# Changing a nanobody against a TIGR03085 family protein

The target was a TIGR03085 family protein from an Actinomycetes bacterium, and the binder was a nanobody (VHH).

Target sequence: MSPSSLVAQERRALAEILLSVGPDAPTLCEGWTARDLVAHLVIREGRPDAAIGILGGPMAKWTAKVQDAAALQPFDELVATFLSGPPRWSPFSIAKVDAAANIVEFAVHIEDVRRAQPSWVAAPDNPELNEVLWTRLTKMGKLLLRGVTLGVEFQRTDQSAPVFAAKTGAPTVTLIGTPLDLVLRTYGRTEVDVQVTGDQGAVDTFNAAKFGI

Starting nanobody: EVQLLESGGGEVQPGGSLRLSCAASGFTVEVSTMSWYRQAPGKQREWVSTINSEGRTGYAESVKGRFTISRDNAKNTLYLQMSSLRAEDTAVYYCAKRALRDDDGYSAYSFKMYWGQGTLVTVKP

Here is the predicted structure of the unmutated complex.
Amino acid sequence: MSPSSLVAQERRALAEILLSVGPDAPTLCEGWTARDLVAHLVIREGRPDAAIGILGGPMAKWTAKVQDAAALQPFDELVATFLSGPPRWSPFSIAKVDAAANIVEFAVHIEDVRRAQPSWVAAPDNPELNEVLWTRLTKMGKLLLRGVTLGVEFQRTDQSAPVFAAKTGAPTVTLIGTPLDLVLRTYGRTEVDVQVTGDQGAVDTFNAAKFGI
Amino acid sequence: EVQLLESGGGEVQPGGSLRLSCAASGFTVEVSTMSWYRQAPGKQREWVSTINSEGRTGYAESVKGRFTISRDNAKNTLYLQMSSLRAEDTAVYYCAKRALRDDDGYSAYSFKMYWGQGTLVTVKP
């Protein structure tokens, strides 16, 4: 399956779960209902002025204002806009940009909806998605973990593989889980199946640290 | 610091009306996104209505046409006018303020939520 096919499948799956849970359903993004989440997805692709502040910084207040306004539009229209994809003028209309920016984004947000409902089960195995997620962890893990003062290693459980040293340091902890759960954990989510191993003092320090997106 | 104090709850007959108030301090309601939420016994807290800094409003489908959110900027107070009340509107109603997270550098994928203590609305059968 190509990266473009994977992101297209995720876009459809995310739109479907949003419609299924409805606009008022909770998400793992604190303060966001499904309505807020789809507003985020729409402005991310269609409002480059607002997209600049998604990760914070001086534009974050503008981003929040634009997102709050978008969230008040009819939910079905927001989901339809998201599902139809980015405007033709958008860099996201380019297949490689879409895949690079969106495969992980949509995977995380699918779980933000799924895992906020009264009960959830582990996501189905998806080997192609796991490879993209693992690449994100190995490429960006140090940045995502910049708030952690310890060494951090990743041990994926979906296949036999060496432990990956994401951040060097002492003492060191090892995070054990699927690539999806490891991405969710490094993005700051705690509704995950991740085991943290190491010296107990190091484990306690890791679990108290604030990090992620 | 940020404080939200709800009032105006009580018992009402079906078809009746109530006006909830939320007195705010520590921030300015006019430039904030303010919401009402409610929680019925045994259920998850659910969104009811929002008014943003521009005065645009939104409503959950279950209350659309019956509830009106408003604010009095001079009194720094948020209101929820509820009419045509039904038994299923029985819940504790919470005033809420959304803010950017600033306690660890996160701002992208969540809001900091400030909650009031809640005010009980009971619609009698």

The target site combined helical residues, including Asp36, His40 and a stretch from Ala60 to Leu72, with loops around Asp24, Trp32 and Ile54. Numbering is sequential along each chain and follows no antibody scheme. All structures and outcomes were computed, and none was tested by experiment. The starting nanobody, which served as the first parent sequence, could not be placed reliably on the target.

## D104E/F111R

The CDR3 mutant D104E/F111R ranked worse than the parent sequence. It lengthened an acidic side chain and exchanged an aromatic ring for a positive charge. Neither design had a dependable binding mode, so contacts could not explain the difference.

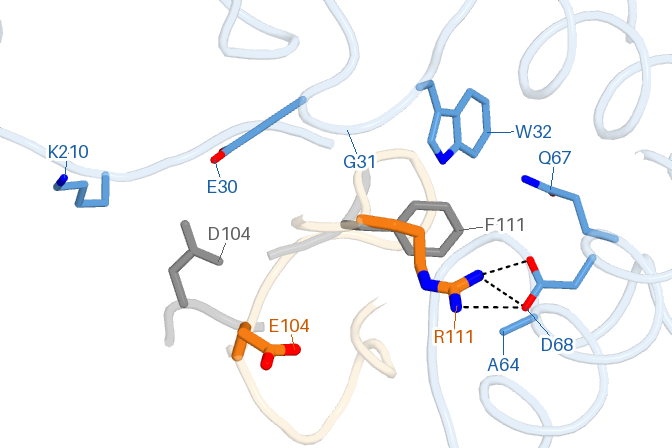
D104E/F111R is shown with old side chains gray, new ones orange and target residues, including Trp32, Asp68 and Lys210, blue. Throughout, dashed lines are the polar contacts of just the one model drawn; the text counts only contacts that most of the models share.

## T33N/N52L

T33N/N52L outperformed the parent sequence in silico by a wide margin. A defined complex emerged, in which Asn33 of CDR1 hydrogen-bonded to target Asp68 and Leu52 of CDR2 lay against target Asp68, Ala69 and Leu72. Leucine plausibly suited this partly hydrophobic helix face better than a polar amide, although the two changes were not separated. Both were carried forward.

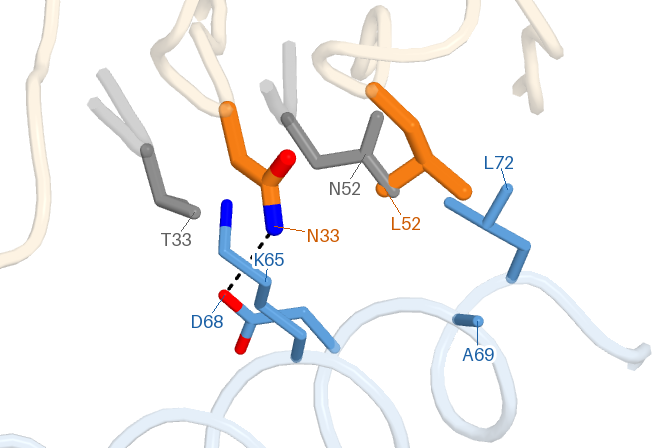
T33N/N52L is shown with target Lys65, Asp68, Ala69 and Leu72.

## T50L/Y109V

The calculation strongly disfavored T50L/Y109V. In the parent sequence, Thr50 of CDR2 rested on target Leu72, while Tyr109 of CDR3 contacted target Trp32, Ile54 and Thr63 and hydrogen-bonded to target His40. With one side chain enlarged and the other shortened, the mutant had no reliable placement, and this pair alone could not show which change mattered.

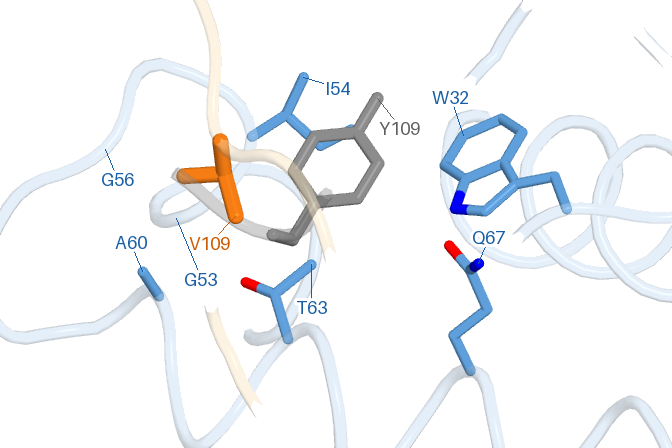
Y109V is overlaid on the earlier design's pose, near target Trp32, Ile54 and Thr63.

## G58P/D104R

Predicted affinity was far lower for G58P/D104R. Binder Gly58, in CDR2, had grazed target Leu72, and binder Asp104 had lain against target Lys210. Proline may have strained the backbone, or arginine may have been repelled by the lysine, but there was no trustworthy model in which to check either idea.

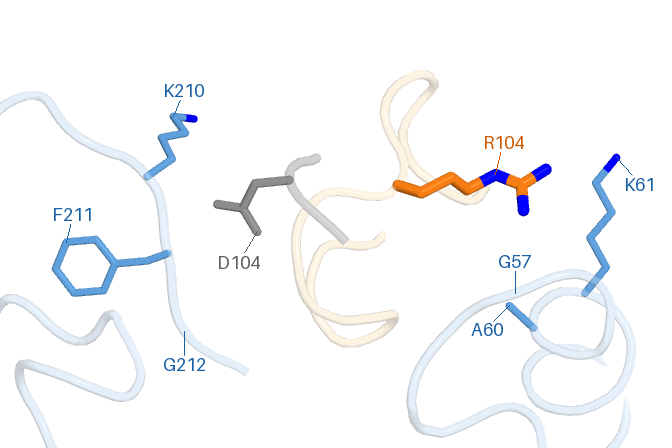
D104R is superimposed on the earlier design's pose, with target Ala60, Lys61 and Lys210.

## L52N/F111Q

L52N/F111Q was predicted to be strongly deleterious. The restored binder Asn52 only brushed target Ala69 and Leu72. Binder Phe111 had packed against target Gly31, Trp32 and Ala64, whereas glutamine merely skimmed that surface. Framework packing on target Asp24 and Leu72 also disappeared. Trading two hydrophobic side chains for amides probably loosened the interface, despite gains that included a salt bridge from binder Glu54 to target Lys65.

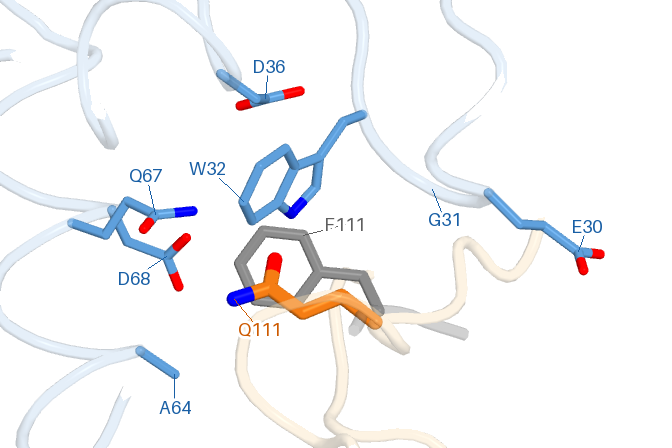
F111Q is shown among target Gly31, Trp32, Ala64 and Asp68.

## L100R/D103L

The CDR3 mutant L100R/D103L ranked far worse than the parent sequence. Binder Leu100 had covered target Ala60 and Lys61, while arginine lay on target Ala64 instead. Binder Asp103 had formed a salt bridge with target Lys210, and leucine found no lasting contact. Either the lost ion pair or a positive charge introduced near the target's Lys61 could have been costly.

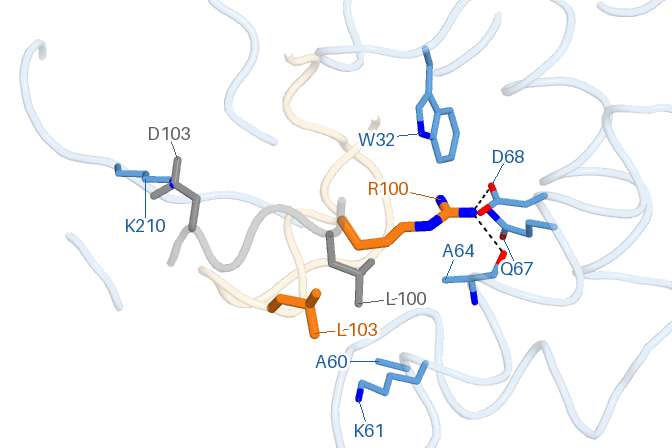
L100R/D103L is shown with target Ala60, Lys61, Ala64 and Lys210.

## R98Y/A108G

R98Y/A108G underperformed badly in silico. Arg98 of CDR3 had formed salt bridges with target Asp36 and Asp68, whereas binder Ala108 had only light contact with target Ile54 and Gly56. The mutant lacked a well-defined complex. A neutral tyrosine could not replace those ion pairs, which offered a likely explanation, though glycine may also have made the loop too flexible.

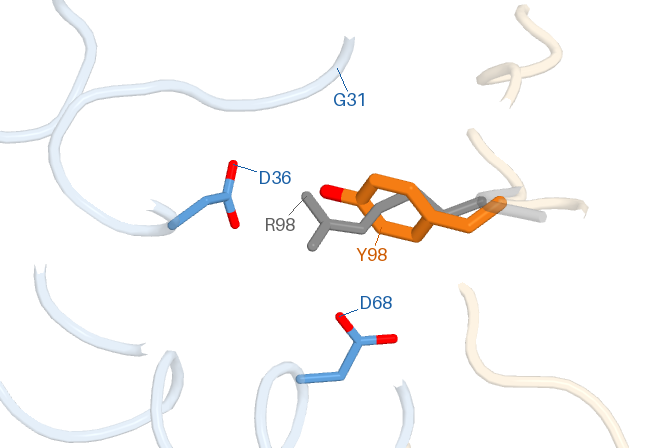
R98Y is laid onto the earlier design's pose, beside target Gly31, Asp36 and Asp68.

## S53Q/Y109V

S53Q/Y109V was predicted to be neutral, and the parent sequence was retained. Ser53 of CDR2 had scarcely reached target Lys65, and glutamine made no consistent contact. Binder Val109 gave up the tyrosine's contacts with target Trp32 and His40, but packed against target Ile54, Ala60 and Thr63 and formed a main-chain hydrogen bond with that isoleucine. This arrangement apparently compensated. In hindsight, the tolerance of valine made T50L the likelier culprit in T50L/Y109V.

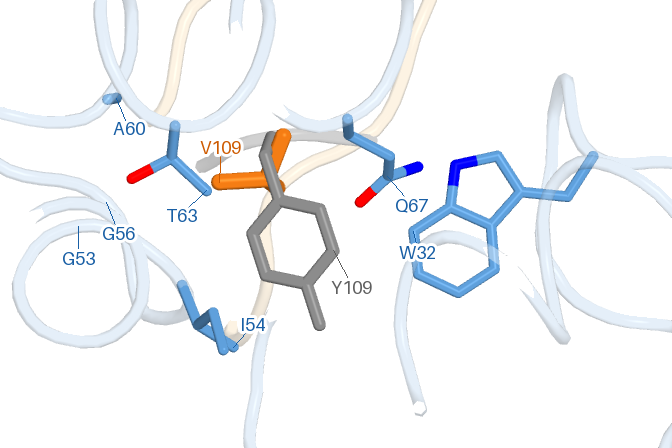
Y109V is shown with target Trp32, Ile54, Ala60 and Thr63.

## D104E/F111R on the T33N/N52L background

This time D104E/F111R ranked better than the parent sequence. Binder Arg111 kept the packing against target Trp32 that phenylalanine had provided, and added a salt bridge to target Asp68 and a main-chain hydrogen bond to target Glu30. Arginine seemed well matched to an aromatic residue flanked by acids. Binder Glu104 made no persistent contact, giving up the aspartate's contact with target Lys210, but its contribution could not be separated.

The nanobody also shifted. Its Ala108 settled on target Leu55, its Leu100 left target Ala60, and its Arg101 lost a salt bridge to target Glu30. Since the same pair had been disfavored in the starting nanobody, its benefit apparently depended on T33N/N52L. This mutant became the parent sequence.

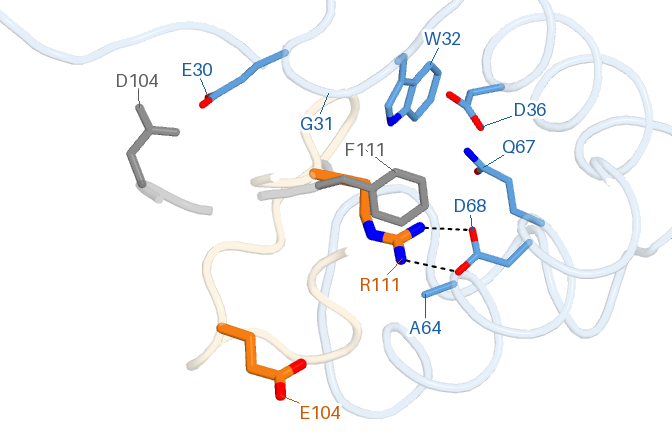
D104E/F111R is shown with target Glu30, Trp32, Asp36 and Asp68.

## N33T/L100R

Predicted affinity fell sharply with N33T/L100R. Binder Thr33 still hydrogen-bonded to target Asp68, but binder Arg100 found no stable partner where leucine had packed against target Lys61 and Ala64. Contacts elsewhere with target Leu55, Leu72 and Ile213 were lost too. The preserved hydrogen bond, together with the earlier L100R result, pointed toward the arginine without isolating it.

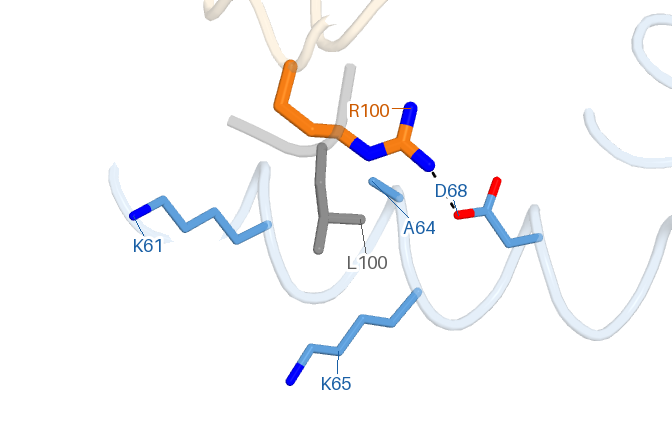
L100R is shown near target Lys61, Ala64, Lys65 and Asp68.

## Y106F/R111I

The CDR3 mutant Y106F/R111I was disfavored by the calculation. Binder Tyr106 had rested on target Ala60 and Ala64, whereas phenylalanine only grazed target Gly56. Binder Ile111 packed against target Gly31 and Trp32 but lacked the arginine's salt bridge and main-chain hydrogen bond. Binder Ala108 also left target Leu55, and binder Tyr109 lost a hydrogen bond to target Glu105. Nonpolar packing seemed insufficient to replace the polar groups removed.

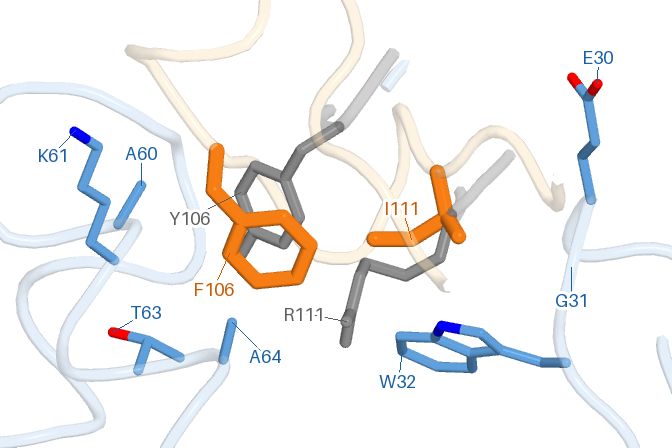
Y106F/R111I is shown with target Glu30, Trp32, Ala60 and Ala64.

## G58V/Y109T

G58V/Y109T ranked far below the parent sequence. Since the shift, binder Tyr109 had nestled among target Cys29, Trp32, His40, Ile54, His109 and Ile213, hydrogen-bonding to target Glu105. Threonine was probably too short to fill that pocket, and valine may have crowded the place where binder Gly58 approached target Leu72. The mutant's placement was too uncertain to distinguish these explanations.

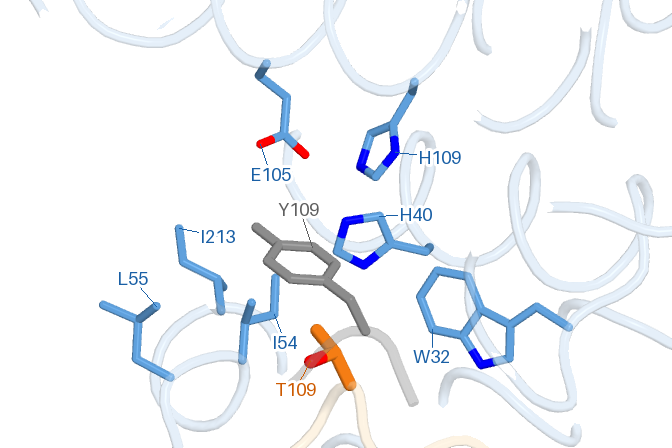
Y109T is shown among target Trp32, His40, Ile54, Glu105 and His109.

## L52N/A108P

A large drop in predicted affinity followed L52N/A108P. Binder Leu52 had lain along target Asp68, Ala69 and Leu72, and binder Ala108 against target Leu55, but no convincing complex survived the changes. This second poor result on restoring asparagine supported a role for the leucine, although proline could also have distorted CDR3.

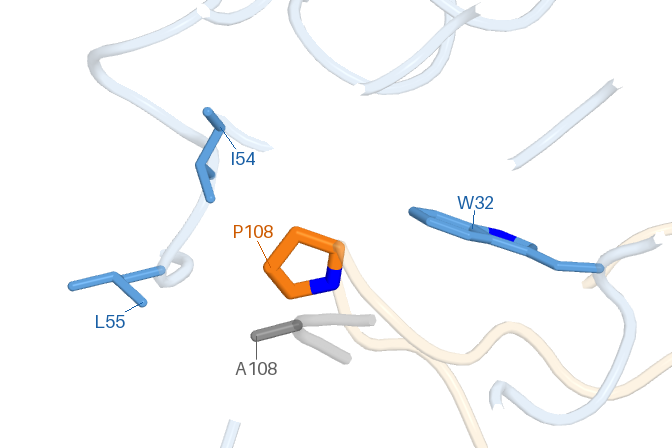
A108P is shown beside target Trp32, Ile54 and Leu55.

## A108F/M113Q

A108F/M113Q ranked about level with the parent sequence and was not carried forward. In CDR3, Phe108 kept the contact with target Leu55 and also reached target Ile213, while Gln113, like methionine, only brushed target Gly31. There seemed to be room for a ring at binder position 108, but the pair brought no net predicted gain.

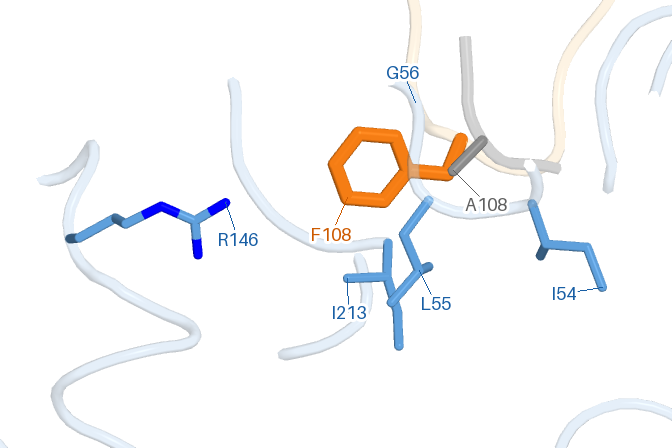
A108F is shown with target Ile54, Leu55 and Ile213.

## R98Q/Y109N

R98Q/Y109N was predicted to be highly deleterious. Binder Arg98 had paired with target Asp36 and Asp68 and hydrogen-bonded to the backbone of target Gly31, whereas glutamine barely reached the target's Asp68. Binder Asn109 made only glancing contacts around the tyrosine's pocket. The nanobody moved and lost packing on target Asp24 and Leu55. Lost charge pairing and an underfilled pocket may both have contributed.

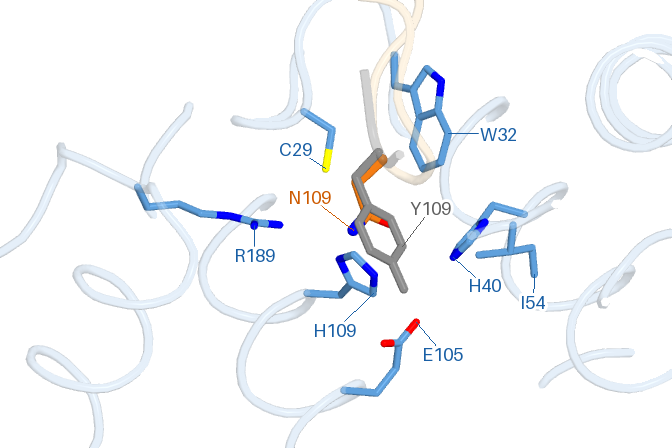
Y109N is shown among target Cys29, Trp32, His40 and Glu105.

## G58I/S110Y

G58I/S110Y greatly underperformed the parent sequence in silico. Binder Gly58 had lightly touched target Leu72, and Ser110 of CDR3 had sat against target Glu30. With both enlarged, the nanobody could no longer be positioned with confidence, perhaps because one or both sites lacked room.

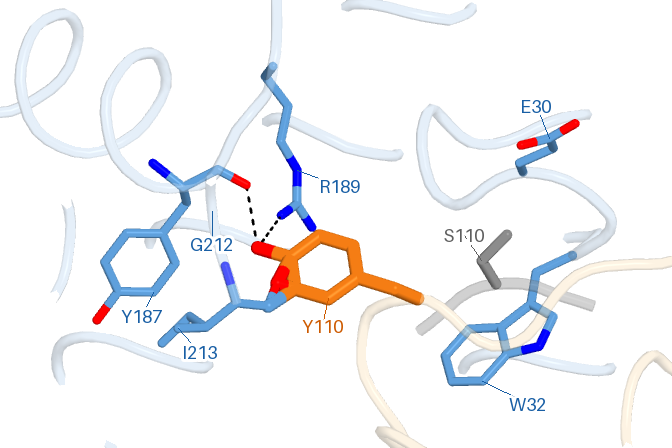
S110Y is shown with target Glu30, Trp32, Tyr187 and Arg189.

## The final design: T33N/N52L/D104E/F111R

The best design overall carried T33N/N52L/D104E/F111R. It ranked far better than the start, and its interface was predicted with confidence.

Final nanobody: EVQLLESGGGEVQPGGSLRLSCAASGFTVEVSNMSWYRQAPGKQREWVSTILSEGRTGYAESVKGRFTISRDNAKNTLYLQMSSLRAEDTAVYYCAKRALRDDEGYSAYSRKMYWGQGTLVTVKP

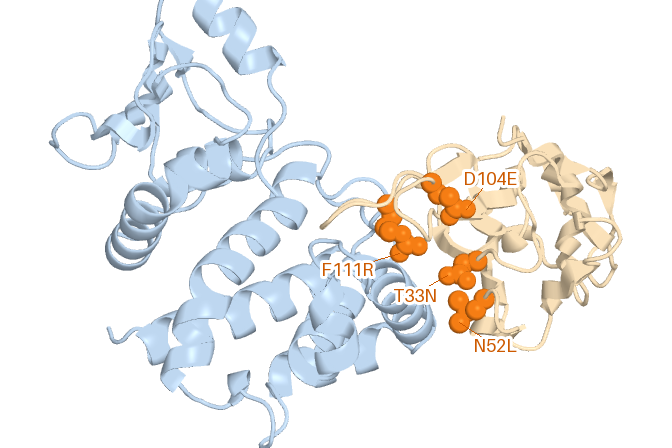
The final complex is shown with the target pale blue, the binder pale orange and the side chains of T33N/N52L/D104E/F111R as orange spheres.

## What this target wants from a binder

The predictions favored positive charge facing the target's Asp36 and Asp68. Binder Arg98 paired with both, while binder Arg111 paired with the latter and packed on target Trp32. A small polar side chain at binder position 33, asparagine or threonine, added a hydrogen bond to target Asp68.

Around these charges, the favored design used hydrophobic packing. Binder Trp47, Thr50 and Leu52 gathered around target Leu72, and binder Leu100 and Tyr106 covered target Ala60, Lys61 and Ala64. Binder Tyr109 filled the pocket by target Trp32 and His40, although valine was tolerated there in the earlier binding mode. The framework extended the interface to target Asp24.

The calculation disfavored binders with asparagine at 52, arginine at 100, a neutral residue at 98, a small polar residue at 109, or larger residues at 50, 58 or 110. Each of those changes came with a second one, so the firmest warnings were those that recurred: avoid replacing the binder's Leu52, Gly58, Arg98 or Leu100 in these ways, and avoid making its Tyr109 small and polar.